# Fitting a minibinder to a NadR/Ttd14 AAA domain

A surface that mixes oily and charged side chains poses an awkward chemical problem. A binder can shield the oily parts from water, but any charge it covers along the way may need a new partner. Our target, a NadR/Ttd14 AAA domain-containing protein, offers such a site, with aromatic rings, prolines, arginines and glutamates spread across helices and loops.

The target sequence, possibly one domain of the full protein: MERYSPFIITGGPGAGKTTLLDALAAHHCVTFSEVPRMLIEEQSKQEDGILPWNQLAAFAELCFIEMMRQKHKASSSESLSFLDRAIPDICAYLNFGNEQVPSEVLEQAKTGYQSIVFTCEPNIETYVQDEVRPYPFEEALQIHRQLIKQYQSLGYRCITVPFSHLDQRVDFVLTESYAHLGLMA

The starting design, a 63-residue minibinder with two helices: MSDEEAAKKILKVIKEQQKKAEELKEEAKENGGDDDDLRSKVLFLWDQTDIAAEVLYSLLKRQ

Here is the predicted structure of the unmutated complex.
């Protein structure tokens, strides 16, 4: 039976990651939602919600549980599957926030995913500062670089998705995914 | 709780994080601008602000 581990798509601020994931879904790939964003929305609607700026370690545990669920569900798919972030992102958040990464989280960050990771890099031509995101592009790029360093430290090979039209980005991801799996059309 | 109420909570957090980041930036300047720990903390706060901003925009788009 040919079931494939999921590919991770990650990236720093404002990098067009969600648009790429939506386009992959339109090409009949299985995709999964960005867990931290989904949980922040859910938790912010609760009086005692667990949020990363108040309870980073507890929030990371919520993310870990949901990301484990996504990993297991994705691994049972007969289609190519893509995760919008994964457990390595949680390792990066915890390290960035000077919290200890639990040994189970670290172990699970290294297994059950494809060994290549697609990264969406912030680009100066599309980066937007505004009232709620006031920091300049260089800081966005530094955040991205720290995320990539975390993935590399876990043994992943990060592949930057070219800054190009959406169709070309989709074609790049699909081509690289099939080549990685040894499945050339 | 409604999308509007959640958006208000998120915006308040964004403002608080921005203020804390500015305070840390000012402290780093007083240390000669060489404090890598303070710079890392500022980057972390901005990363959290980015995540919060993405949620805020998503909530507002559903209006």
């Amino acid at each position: 039976m040919e079931r494939y581990s999921p590919f991770i798509i990650t990236g720093g601020p404002g990098a067009g990651k969600t648009t790429l994931l939506d386009a992959l879904a339109a090409h009949h790939c299985v995709t999964f939602s960005e867990v931290p964003r989904m949980l922040i929305e859910e938790q912010s609607k609760q009086e005692d919600g667990i949020l990363p700026w108040n309870q980073l370690a507890a929030f990371a545990e919520l993310c870990f549980i949901e990301m484990m669920r996504q990993k297991h569900k994705a691994s049972s798919s007969e289609s190519l599957s893509f995760l919008d972030r994964a457990i390595p992102d949680i390792c990066a958040y915890l390290n960035f926030g000077n919290e200890q990464v639990p040994s189970e989280v670290l172990e699970q960050a290294k297994t059950g995913y494809q060994s290549i990771v697609f990264t969406c890099e912030p680009n100066i031509e599309t980066y937007v500062q505004d009232e709620v995101r006031p920091y300049p592009f260089e800081e966005a790029l530094q955040i991205h670089r720290q995320l990539i360093k975390q993935y590399q430290s876990l043994g992943y090979r990060c592949i930057t998705v070219p800054f190009s039209h959406l169709d070309q980005r989709v074609d790049f991801v699909l081509t690289e995914s099939y080549a990685h799996l040894g499945l050339m059309a | 709780m409604s999308d509007e109420e959640a958006a208000k909570k998120i915006l308040k957090v964004i403002k608080e994080q921005q203020k804390k980041a500015e305070e840390l930036k000012e402290e780093a300047k007083e240390n000669g601008g060489d404090d890598d720990d303070l710079r890392s903390k500022v980057l972390f706060l901005w990363d959290q602000t980015d995540i919060a901003a993405e949620v805020l925009y998503s909530l507002l788009k559903r209006q």

All structures and outcomes here are computed, and none comes from an experiment. Each variant is compared with the template, meaning the best design so far. Changes are always in the binder.

## 1. D37R + E54G

Would D37R + E54G likely compromise the binder's hold on the target?

Prediction: Yes, it likely would.

In the second helix, binder E54 forms salt bridges with target R37 and R133. Glycine keeps just a backbone hydrogen bond to target R37, while the binder's new arginine only grazes target N98. The lost charge pairing is a plausible cause, though both changes arrive together. The starting design remains the template.

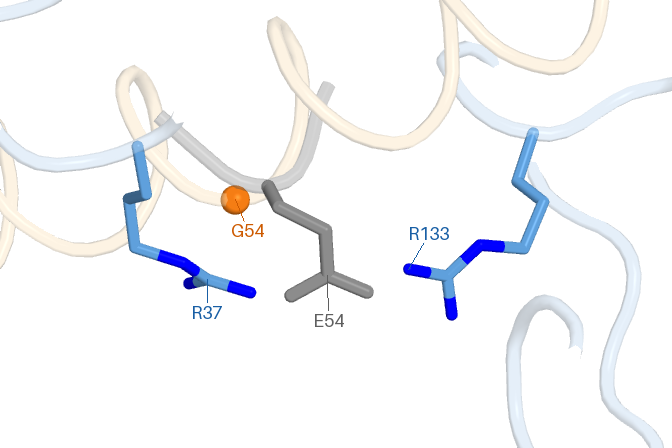
E54G beside target R37 and R133, with the old side chain in gray, the new one in orange and target residues in blue. These views use one predicted model apiece and draw its polar contacts as dashes; a bond that most other predictions lack is treated as absent in the text.

## 2. V13M + Q17N + W46L

Does V13M + Q17N + W46L gain or lose affinity compared with the template?

Prediction: It gains affinity.

On the first helix, the longer M13 keeps valine's contact with target W53 and also reaches target L51. Binder N17 settles against W53, which glutamine only brushed. On the second helix, L46 covers target Y135 and E139 as tryptophan did, and a salt bridge appears between binder K25 and E139. The fit may be snugger, but no single change can take the credit. All three enter the template.

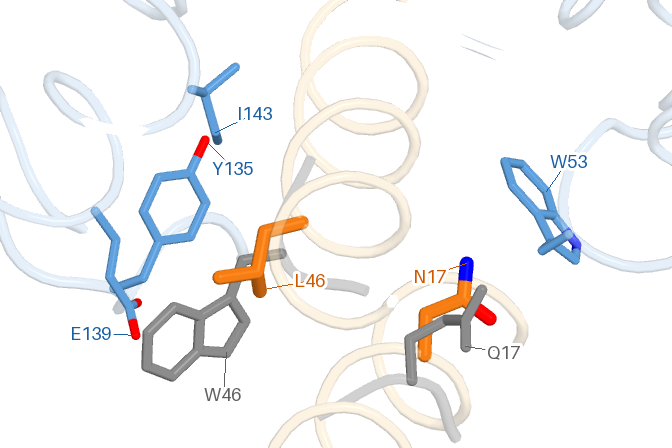
W46L and Q17N with target W53, Y135, E139 and I143.

## 3. L43V + F44A

What is the expected binding outcome of L43V + F44A?

Prediction: Probably much weaker binding.

Binder F44, on the second helix, rests against target P52, L56, Y93 and F96. Alanine reaches only F96. Next door, valine trades leucine's contacts with target Q142 and I143 for F96 and Q146. Removing a ring from such a hydrophobic pocket probably costs the most, and the template stands.

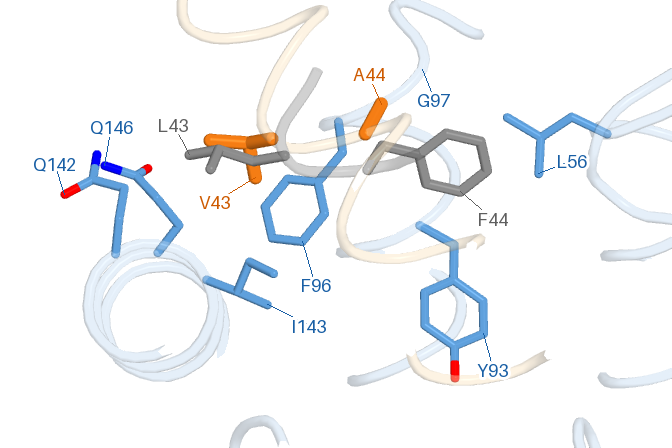
L43V and F44A among target L56, Y93, F96, Q142 and I143.

## 4. M1F + F44V + L56W

Is M1F + F44V + L56W likely to loosen the binder's grip?

Prediction: Yes, and considerably.

Binder V44 touches target Y93 and F96 but falls short of P52 and L56. The new rings do find partners, binder F1 at target K45 and E47 and binder W56 at target V132. An underfilled pocket at position 44 is the common thread with variant 3, although neither tests it alone. Nothing is kept.

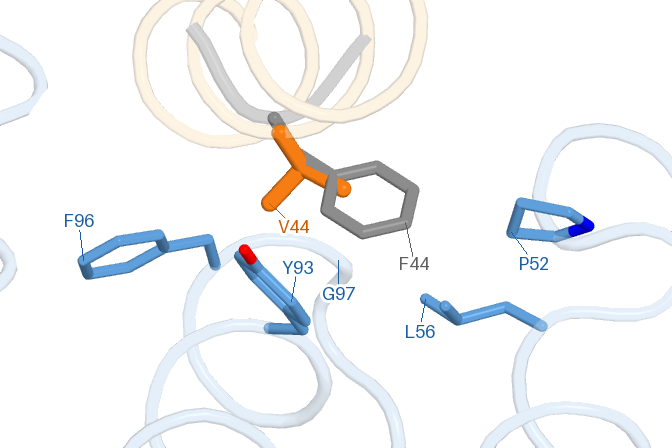
F44V with target P52, L56, Y93, F96 and G97.

## 5. M13F + S40A

Does affinity rise or fall with M13F + S40A?

Prediction: It falls sharply.

Binder F13 still meets target W53 but misses L51, and binder N17 loses its contact with W53. On the second helix, serine lay against target F96, which alanine hardly reaches. A rigid ring may fit poorly where flexible methionine sat, or the serine may matter; this pair cannot tell us which. Both changes are dropped.

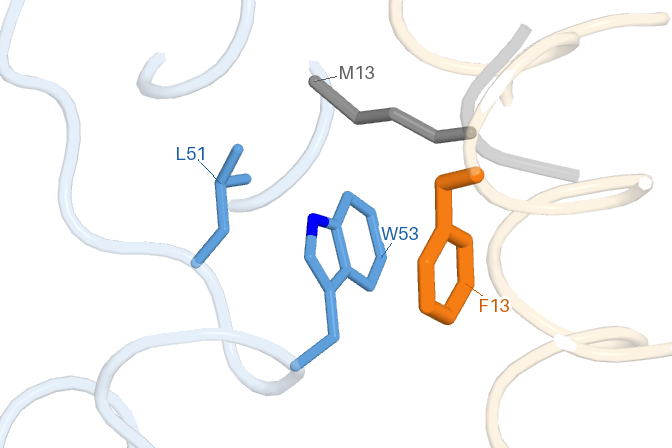
M13F next to target L51 and W53.

## 6. I14M + D47F

What should we expect from I14M + D47F?

Prediction: Probably greatly diminished binding.

Binder M14 touches target V132, just as isoleucine did. In the second helix, F47 adds target Y93, F96 and L147 to the aspartate's contact with I143. Meanwhile, the first helix loses contacts with target L51 and W53 and a hydrogen bond to the E131 backbone. The bulky ring may gain its contacts by nudging the binder out of position. The template stays.

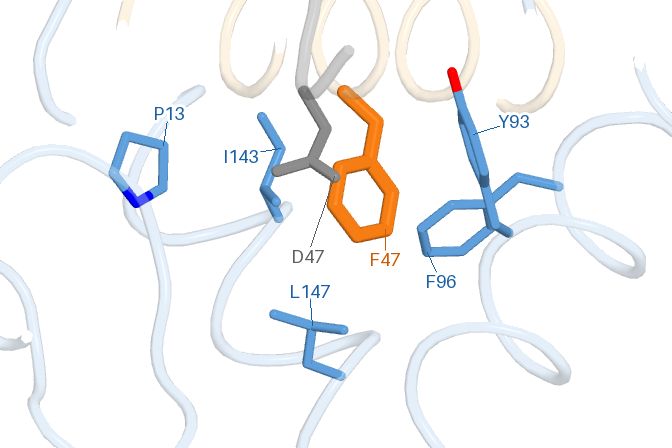
D47F amid target P13, Y93, F96, I143 and L147.

## 7. D37R

Would D37R alone likely compromise the hold?

Prediction: Unlikely; the hold would probably tighten.

Binder D37 only skims target N98. Arginine lies against it and hydrogen-bonds to it through the binder's backbone. No salt bridge appears, so the contacts give no clear role to the positive charge. D37R joins the template. The result also points to E54G as the liability in variant 1, though the template has since changed.

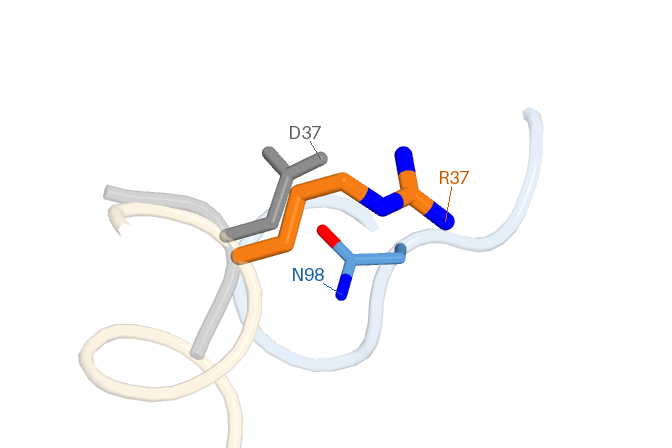
D37R beside target N98.

## 8. I51W + E54Y

Does I51W + E54Y gain or lose affinity?

Prediction: It loses a great deal.

Binder I51, midway along the second helix, nestles against target P36, R37 and I40. Tryptophan swaps the R37 contact for Y93. Binder Y54 still leans on target R37, but a neutral tyrosine cannot make glutamate's salt bridges to R37 and R133. Crowding and lost charge pairing could both contribute. Neither change is kept.

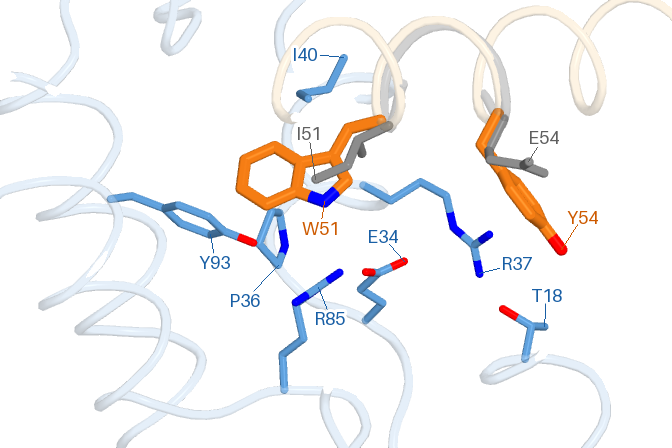
I51W and E54Y with target residues including P36, R37, I40 and Y93.

## 9. Y57L

What is the expected binding outcome of Y57L?

Prediction: Probably about unchanged.

Late in the second helix, binder Y57 hydrogen-bonds to target D130 and touches V132. Leucine makes no lasting contact with the target. The tyrosine's interactions apparently add little, perhaps because water serves D130 just as well. The template keeps Y57.

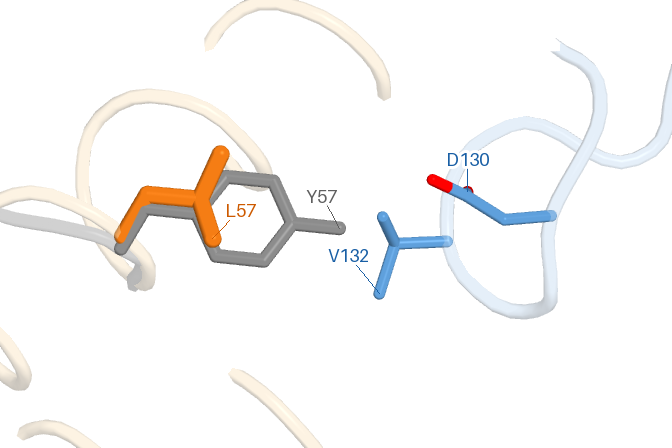
Y57L near target D130 and V132.

## 10. Q48M + S58D

Would Q48M + S58D likely weaken the binder's hold?

Prediction: Unlikely; it should strengthen it.

Binder M48 touches the same target residues as glutamine, P52, W53 and Y93, but presents a nonpolar side chain to their rings. Farther along the helix, S58 had no stable partner, whereas D58 forms a salt bridge with target R37. Either better-matched packing or the added charge pair could explain the gain. Both go into the template.

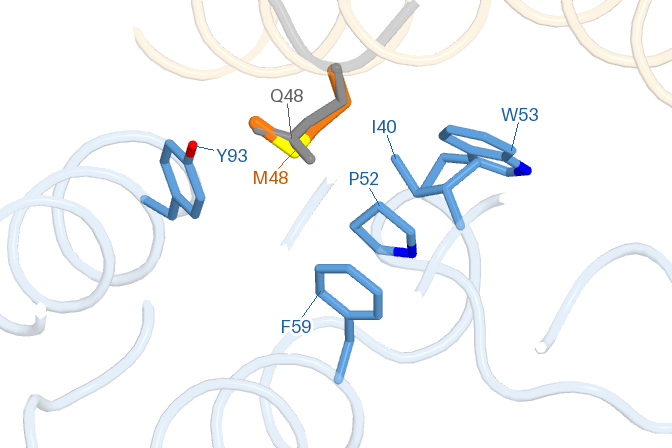
Q48M among target I40, P52, W53, F59 and Y93.

## 11. M13A + R37D

Does M13A + R37D gain or lose affinity against the template?

Prediction: Neither; affinity is roughly conserved.

Binder A13 gives up target L51 but still touches W53. Binder D37 now keeps both the packing and the backbone hydrogen bond with target N98. Unless the changes offset each other, neither methionine's reach nor arginine's charge is essential here, and losing L51 seems insufficient to explain variant 5. The template retains M13 and R37.

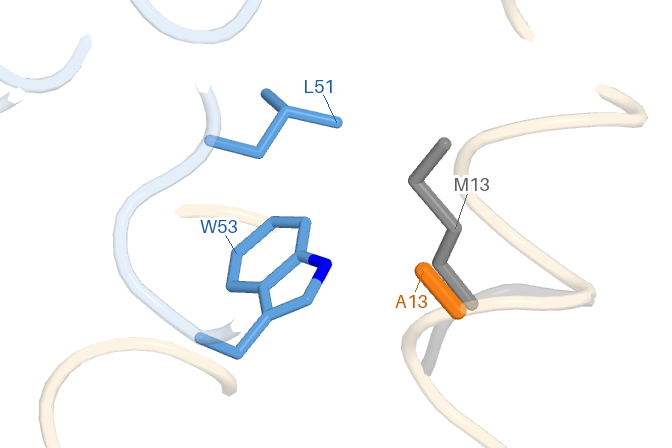
M13A next to target L51 and W53.

## 12. S40N + L43F + I51P

How is binding expected to respond to S40N + L43F + I51P?

Prediction: It probably drops steeply.

Binder N40 lacks serine's hydrogen bond to the backbone of target F96, and F43 trades target I143 for Q146. Binder P51 loses target P36, while neighboring D50 loses its hydrogen bond to target Y135. Proline has no backbone NH to sustain a helix, which makes it a suspect among the three. The template is unchanged.

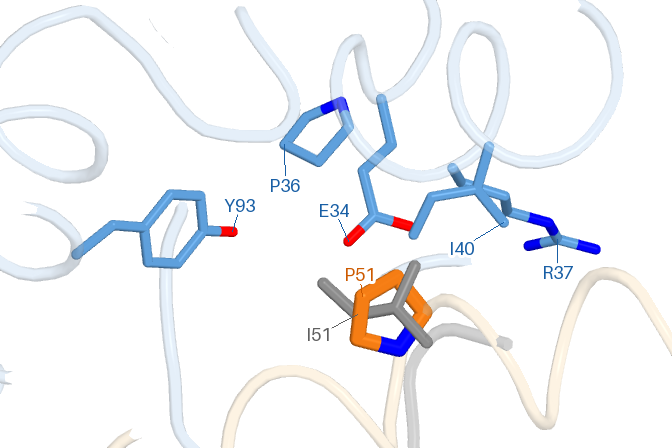
I51P with target E34, P36, R37, I40 and Y93.

## 13. D47A

Would D47A likely compromise the hold?

Prediction: Unlikely; the hold probably stays about the same.

Alanine touches target I143 as aspartate did, although binder L43 slips off that residue. The carboxylate had no salt bridge to lose. Together with variant 6, this suggests that small size matters more than charge at position 47. D47 stays in the template.

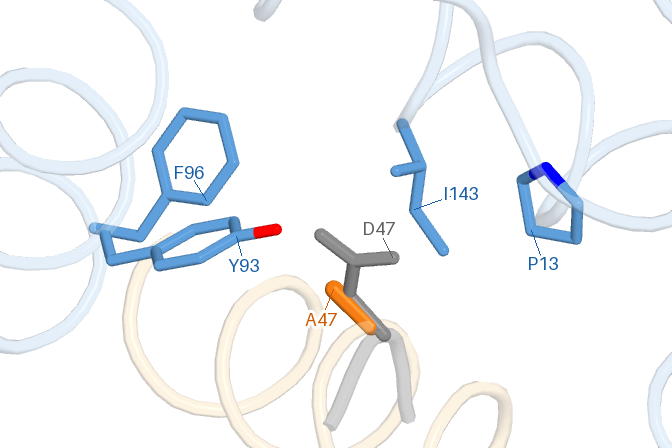
D47A with target P13, Y93, F96 and I143.

## 14. K20R + I51P

Is affinity gained or lost with K20R + I51P?

Prediction: It is lost, by a wide margin.

Position 20, on the first helix, has no persistent target contact as lysine or arginine. Binder P51 again misses target P36, and the hydrogen bond from binder D50 to target Y135 again disappears. Proline is the likelier cause, and both changes are discarded.

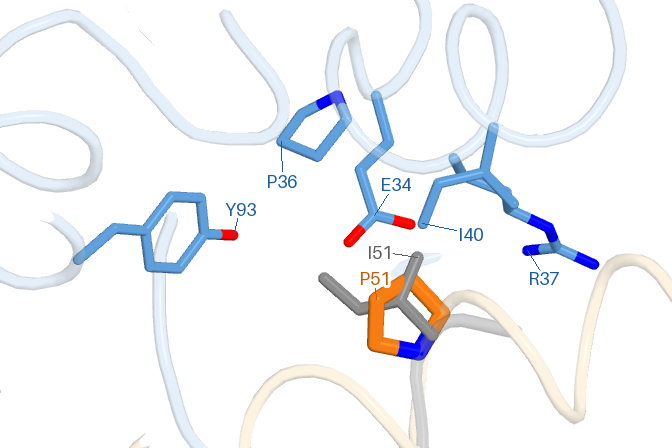
I51P near target E34, P36, R37, I40 and Y93.

## 15. L43F

What is the expected outcome of L43F alone?

Prediction: Probably little change in binding.

Binder F43 preserves leucine's contacts with target Q142 and I143 and extends to Q146. There seems to be room for a ring, but little reward for laying it against a polar glutamine. The template keeps L43.

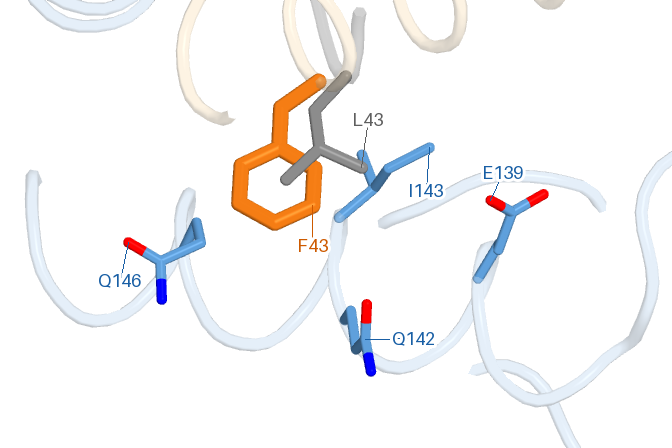
L43F against target E139, Q142, I143 and Q146.

## 16. A21K + L43F + E54G

Would A21K + L43F + E54G likely compromise the binder's grip?

Prediction: Yes, severely.

Binder K21 reaches from the first helix to form a salt bridge with target E139, where alanine had no contact. F43 shifts from target I143 toward F96 and Q146. G54 forfeits the salt bridges to target R37 and R133, and binder Y57 leaves D130 and V132. Since L43F alone is tolerated, suspicion falls mainly on glycine, which removes a charge and favors helices poorly. The template stands.

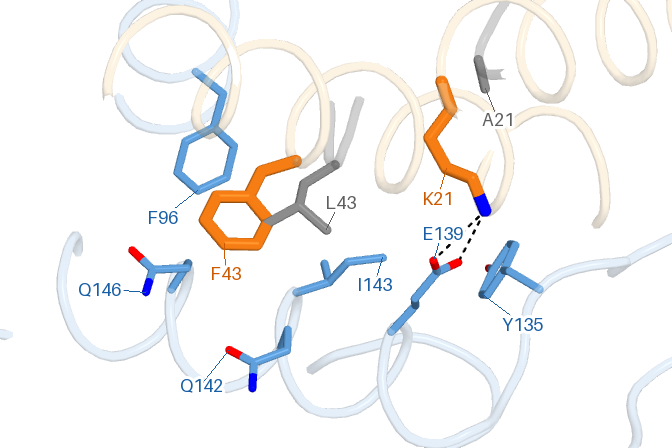
L43F and A21K with target F96, Y135, E139, Q142, I143 and Q146.

## 17. I51P

Does I51P alone gain or lose affinity?

Prediction: It loses heavily.

Proline retains target R37 and I40 but loses isoleucine's contact with P36, and binder D50 once more lets go of target Y135. A distorted helix would explain why a neighbor suffers too. This change is enough to account for the predicted losses in variants 12 and 14, and it is not kept.

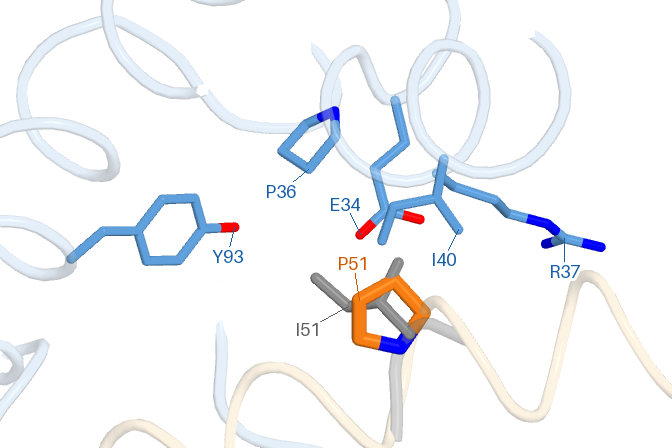
I51P alongside target E34, P36, R37, I40 and Y93.

## What this target wants from a binder

The best design overall is variant 10, which carries V13M + Q17N + D37R + W46L + Q48M + S58D and is predicted to bind far better than the start.

Its sequence: MSDEEAAKKILKMIKENQKKAEELKEEAKENGGDDDRLRSKVLFLLDMTDIAAEVLYDLLKRQ

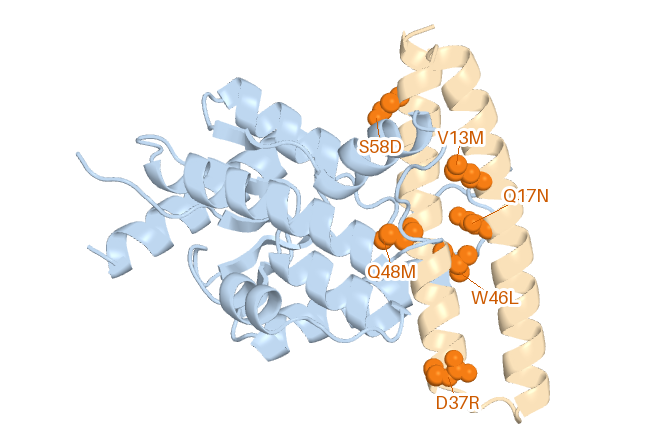
The final complex, with the target in pale blue, the binder in pale orange and side chains that differ from the start as orange spheres.

The predictions favor a hydrophobic core on the binder's second helix. That means a large ring at 44 for the pocket of target P52, L56, Y93 and F96, isoleucine at 51 against target P36 and I40, and probably methionine at 48 beside target W53. They also favor acidic residues facing the target's arginines, with binder D50 at R133, D58 at R37 and E54 bridging both. The evidence for E54 and F44 is consistent, but comes from combined changes.

Other binder positions look more forgiving. Leucine or phenylalanine serves at 43, aspartate or alanine at 47, and tyrosine or leucine at 57. Arginine helps at 37 in one template but appears dispensable later.

The clearest thing to avoid is proline at 51. The predictions also argue against shrinking F44 or removing the acid at 54 and, less certainly, against bulky rings at 13, 47 and 51.